Recognition of an archaeal nucleotidyl transferase domain protein by a helical minibinder

Target, a polymerase nucleotidyl transferase domain-containing protein from Archaea: MGIPSKEESVLELFFNEPTRHWHFHTIAESAGASDVAVDKWLKKNASGKLIKRIKPKGKMPYYIANWDNHQYHSAKRVFALNKLHESGLLGKLQSLDHAKAVVVFGSFARSDWHTGSDVDVFVLGDPGDLGSGTLWKGLGLGGKSREVSVHNYPTIGDARNIHSGLMKNVVKGFFVKGNIYDIAEVAA

Starting minibinder, 64 residues: MTLKEQLVDAFQRFYSGEISLSDFVDELYSIMKNFGYSEKEQNEIVEEFIDEYYEMFLELSRQQ

Computed backbone of the complex, before any changes:
């Protein structure tokens, strides 16, 4: 099933544009949902502490991501994992039989990603058909594509030449294949 | 049911489409609250549980 529900379509706006002040009509237009549906989902998401409704004196109310609440970040992490799975990217990464380690890292592996964020992937070994600038459908807003930024090193020896800052991020990532001990020599 | 069994049950119902993402997250925190955990403890336990979920997603992806 590749078509997101209207509930999901409303919620993902706040994941992809977390600092945006969303007005009701713009949400309905962007989610492609009726006013009744949008009202229902905004109330549900606000009640669930994922978003906030703000009514400034003398101005139209707006909605915004509830960034300071852990429930928002938990939902955003699970959403991203589900998109990696549903899009087929996780399955593709697992199919790299000649990669010793494959790690999804960076903002998409955390909850600080946004509409402009890439999915960062580290590959120790053979990346198969994956390369820098790969566009992967289903990871972007409304089922659109998101860039997959592939950081590939054929051997552990090749990986020794990268900056330690990159490896610090990789070790904190989501290991699709391998584990921290497979890259420990370079991560030190 | 143990804490972990309740969290895993909620995840399985989310994955099957029985409950939405927002319902799933609500349920995680409700389960924590019912066990009497503080807000800080709830956040810590949920974060650890989400980290464990990576293995469940990996297994499901292998089946596709």

The site is largely helical. The binder's second helix and the loop before it meet target E7, K44 and a nonpolar patch formed by F15, A75, V78 and F79. Its third helix runs from target H70 and R77 past L81 and H85 to Q94 and the strand residues F174 and V176.

All structures and binding changes here come from a computational model, and none is measured. Each design is compared with the baseline, the best design so far, which is initially the starting sequence.

Design 1. It seems from the prediction that L58V, when placed in the baseline, is inconsequential for binding. Valine keeps the backbone hydrogen bond from the third helix to target Q94 but no longer reaches target F174 and V176. That packing appears dispensable here, although shortening the side chain brings no gain, and L58 stays.

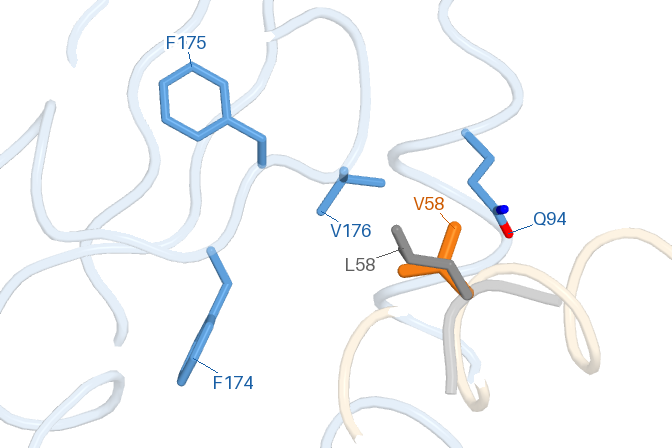
L58V near target Q94, F174 and V176, with the old side chain gray, the new one orange and target residues blue. In every panel, a dashed line is a polar contact in that particular model; the text counts only contacts that most of the models share.

Design 2. Upon F57N, the complex is predicted to form less readily. The phenylalanine ring lies against target L81, N82 and H85, whereas asparagine finds no lasting partner, and binder S61 also loses its hold on target H85 and L90. The ring probably seats this end of the third helix, and it is retained.

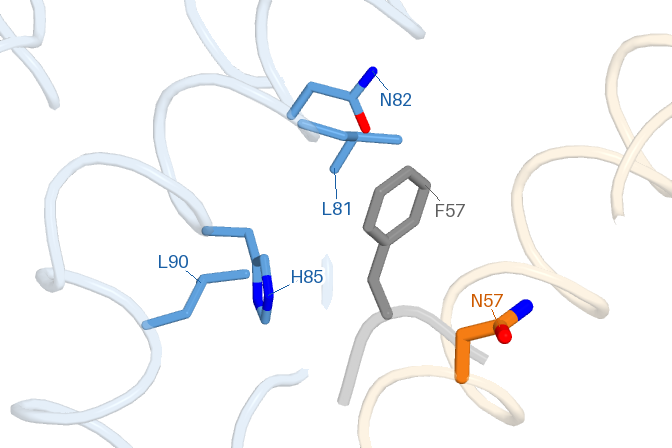
F57N beside target L81, N82, H85 and L90.

Design 3. Engineered into the baseline, S22E and V25L greatly loosen predicted binding. In the second helix, serine's hydrogen bond to target E7 gives way to a close approach of two negative charges, while leucine keeps valine's contacts with target S74 and A75 but loses Q71. Repulsion is a plausible cause, though the two effects cannot be separated. Neither substitution is kept.

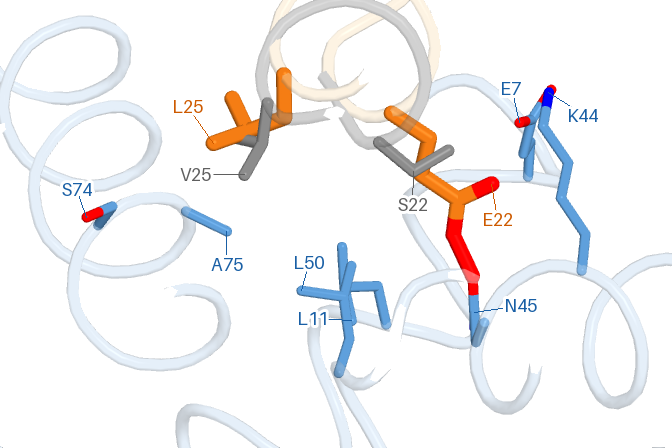
S22E and V25L with target E7, K44, S74 and A75.

Design 4. When I50V and R62F are introduced into the baseline, computed binding is weakened. Isoleucine touches target S74, R77 and V78, but valine reaches only R77. Phenylalanine settles against target Q94, which arginine merely grazes. The added packing apparently fails to offset the pair's costs, and the baseline stands.

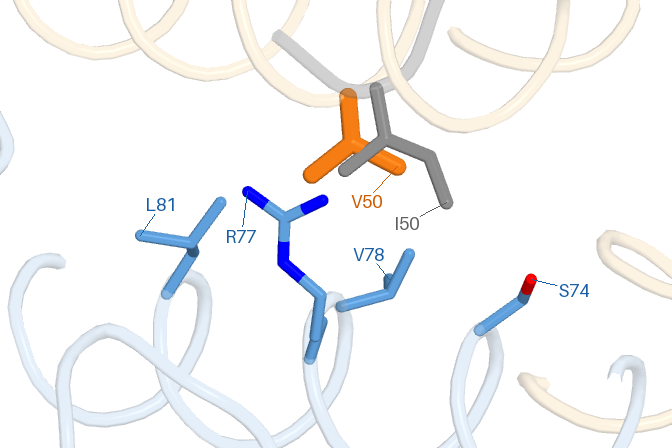
I50V facing target S74, R77 and V78.

Design 5. When S22V and Y54K are introduced, predicted binding improves. Valine trades the hydrogen bond to target E7 for packing against target K44 and L50. Lysine preserves tyrosine's contacts with target L81 and F174, presumably through its hydrocarbon stem, but brings a positive charge near target R77. These mixed changes do not readily explain the gain. Both substitutions enter the baseline.

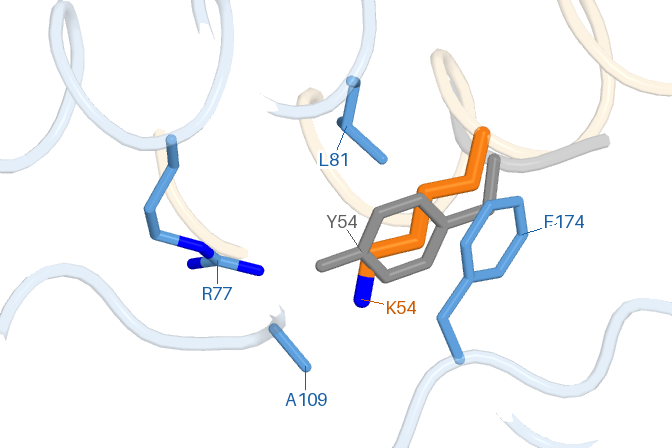
Y54K among target R77, L81 and F174.

Design 6. It seems that N43E and E47K, placed together in the baseline, are unfavorable to modelled binding. Glutamate at 43 adds a hydrogen bond to target H70, but lysine at 47 forfeits both a hydrogen bond to that histidine and the salt bridge with target R77. Removing the arginine's acidic partner is the likelier cost. The pair is set aside.

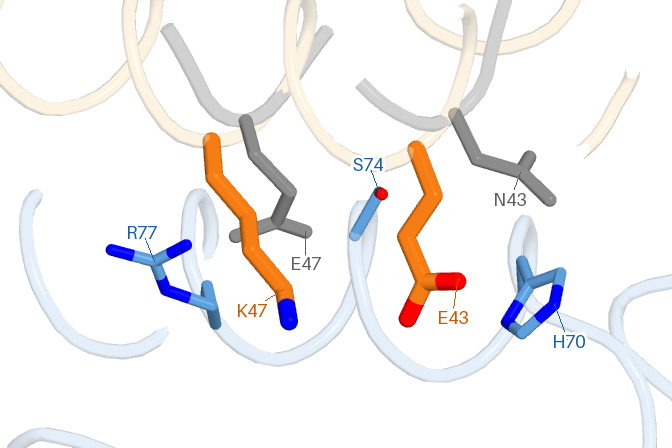
N43E and E47K opposite target H70, S74 and R77.

Design 7. Upon E47D, the complex is expected to form more readily. Aspartate keeps the hydrogen bond to target H70 and the salt bridge with target R77, while binder R62 gains contact with target Q94. Being one methylene shorter, aspartate may make the same polar bonds with less flexibility to surrender. D47 joins the baseline.

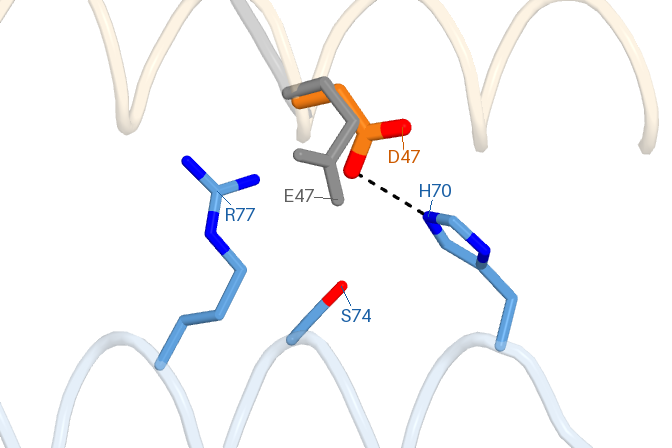
E47D with target H70, S74 and R77.

Design 8. Engineered into the baseline, V25L and L58Y loosen predicted binding. Leucine at 25 adds contact with target S74. Tyrosine hydrogen-bonds to target Q94 but leaves the nonpolar group of L90, F174 and V176. Since valine at 58 sheds packing harmlessly, any penalty there may reflect the ring's bulk more than the missing contacts. Both substitutions are dropped.

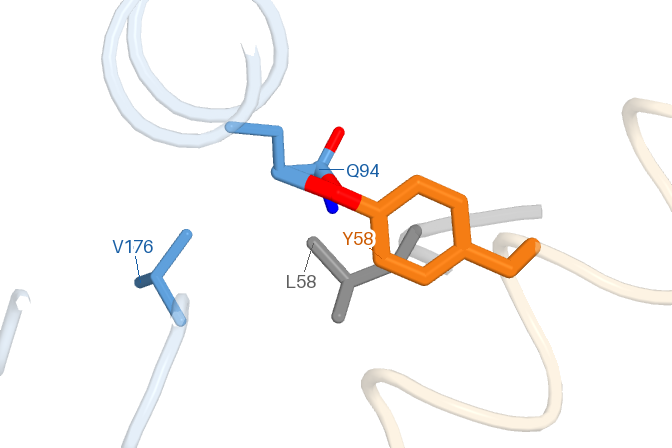
L58Y near target Q94 and V176, with the old binder superimposed on the new pose.

Design 9. When Y15N and F24I are introduced into the baseline, modelled binding is weakened. Asparagine in the first helix loses tyrosine's hydrogen bond and packing with target H85, and isoleucine in the second falls away from target V78. Binder F11 now touches V78, apparently without compensating. Either lost ring could be responsible, and both are retained.

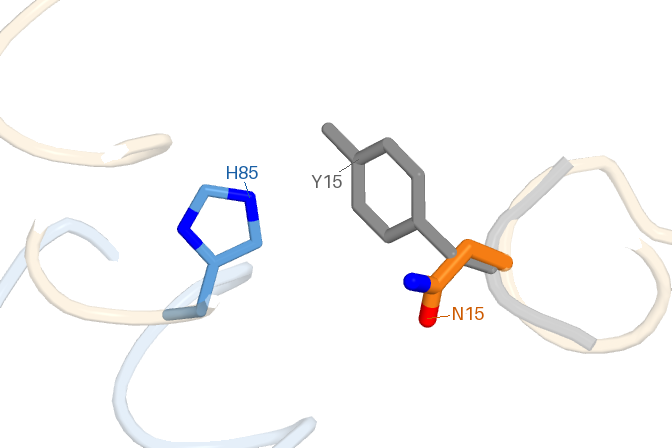
Y15N beside target H85.

Design 10. When I50V and L58F are introduced, computed binding declines. Valine again gives up target S74 and V78, while phenylalanine keeps target L90 and V176 but loses Q94 and F174. The result echoes designs 4 and 8 without isolating either position, and the baseline is unchanged.

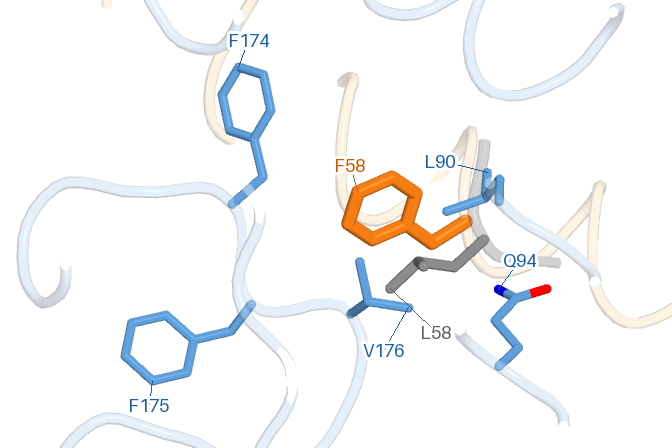
L58F among target L90, Q94, F174 and V176.

Design 11. It seems that V22D and K54W, when placed in the baseline, are unfavorable to predicted binding. Aspartate forms a salt bridge with target K44 but, like the earlier glutamate, sits close to target E7. Tryptophan spreads over target L81, L84, L90, F174 and V176 and hydrogen-bonds to the F175 backbone, while binder L58 loses packing with target Q94 and F174. Repulsion or crowding may outweigh the new contacts, and neither substitution is kept.

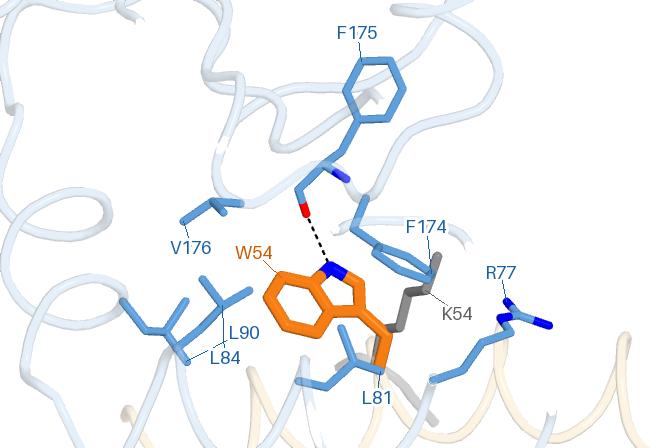
K54W with target L81, L84, L90, F174, F175 and V176.

Design 12. Upon V22S, the complex is predicted to form about as readily. Serine recovers the hydrogen bond to target E7 and releases target K44 and L50, apparently an even exchange. This points to Y54K as the source of the gain in design 5, although the background now includes D47. V22 stays.

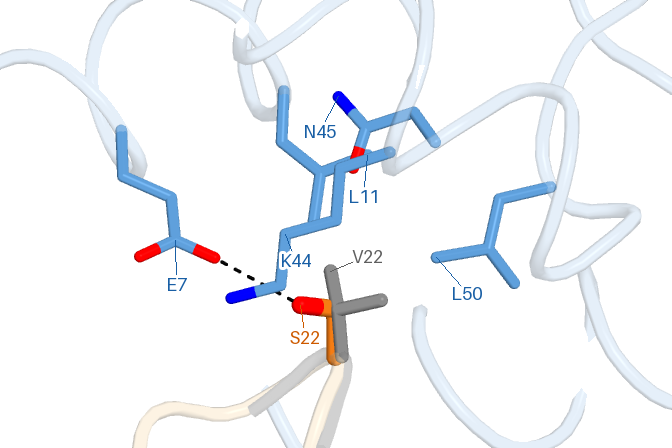
V22S near target E7, K44 and L50.

Design 13. Engineered into the baseline, D47Y and L58Y sharply loosen modelled binding. Tyrosine at 47 rests against target R77, with neither the salt bridge nor the hydrogen bond to target H70. Tyrosine at 58 again abandons target L90, F174 and V176. The large decline is consistent with damage at both places, and the baseline stands.

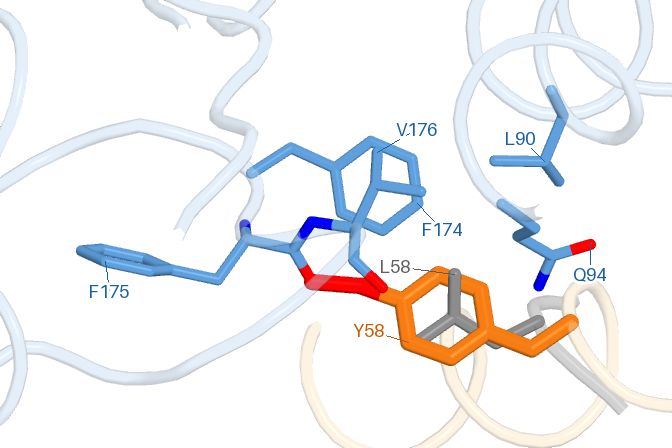
L58Y with target L90, Q94, F174 and V176.

Design 14. When Y15L and N43S are introduced into the baseline, predicted binding is left essentially unchanged. Leucine exchanges target H85 for packing and a backbone hydrogen bond with target M1, and serine still touches target H70. Binder Y15 thus seems replaceable, at least when another contact forms. The pair is not carried forward.

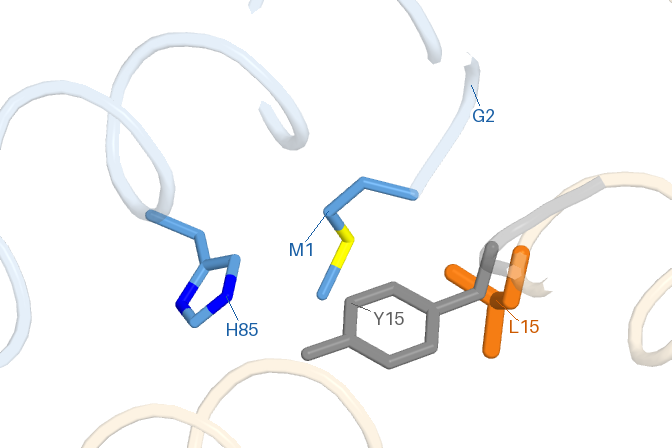
Y15L with target M1, G2 and H85.

Design 15. When I50Q and Y53V are introduced, computed binding improves. Glutamine replaces isoleucine's packing with a hydrogen bond to the backbone of target S74, and valine lightly brushes target L81 where tyrosine has no stable contact. Binder K54 no longer lies close to target R77, though binder D51 loses its salt bridge there. The new bond, which valine's side chain at 50 cannot make, may contribute, as may reduced repulsion. Both substitutions enter the baseline, their shares unresolved.

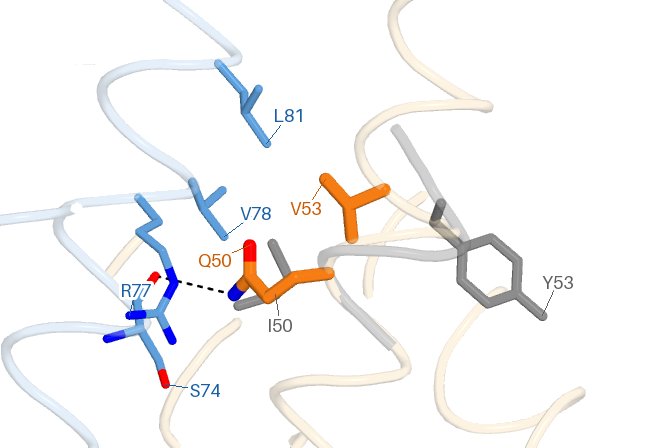
I50Q and Y53V facing target S74, R77, V78 and L81.

Design 16. It seems that N43V, when placed in the baseline, is inconsequential for predicted binding. Valine lies against target H70 as asparagine does. Binder D47 loses its hydrogen bond to that histidine, as in design 14, suggesting that this bond is expendable. N43 stays.

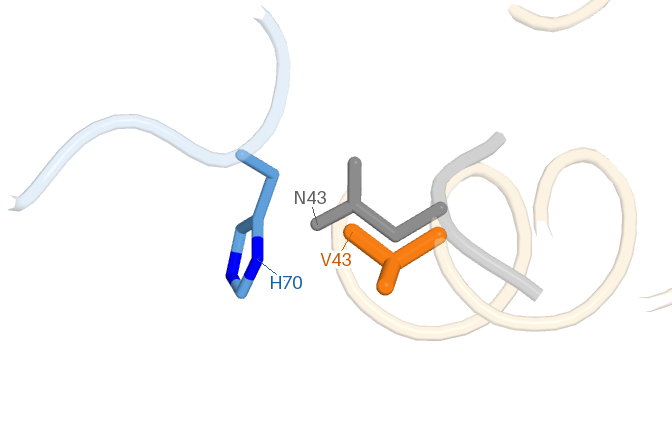
N43V beside target H70.

The best overall is design 15, which carries S22V, E47D, I50Q, Y53V and Y54K. It is predicted to bind far better than the start, and its interface is modelled with confidence.

Final sequence: MTLKEQLVDAFQRFYSGEISLVDFVDELYSIMKNFGYSEKEQNEIVDEFQDEVKEMFLELSRQQ

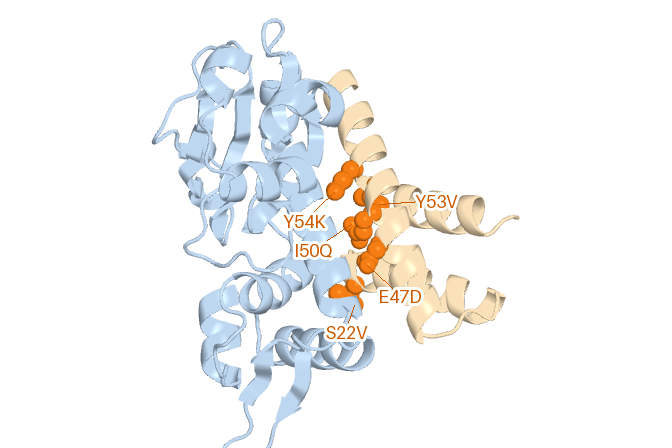
The final complex, with the target pale blue, the binder pale orange and side chains that differ from the start as orange spheres.

Against this target, the predictions favor a nonpolar contact face with well-placed polar partners. On the binder, they favor phenylalanine at 57 against target L81, N82 and H85, and an acid at 47, preferably aspartate, for target R77. Lysine at 54 across target L81 and F174 also fares well, as does glutamine at 50 paired with valine at 53. Binder F14, L21, F24 and V25 cover the patch around target A75 and V78, though none is tested alone. Position 58 accepts leucine or valine, 22 accepts valine or serine, and 43 tolerates several small neutral residues.

The predictions disfavor asparagine at 57. On the evidence of paired substitutions only, they also disfavor an acid at 22 beside target E7, aromatic rings at 58, leucine at 25 and valine at 50.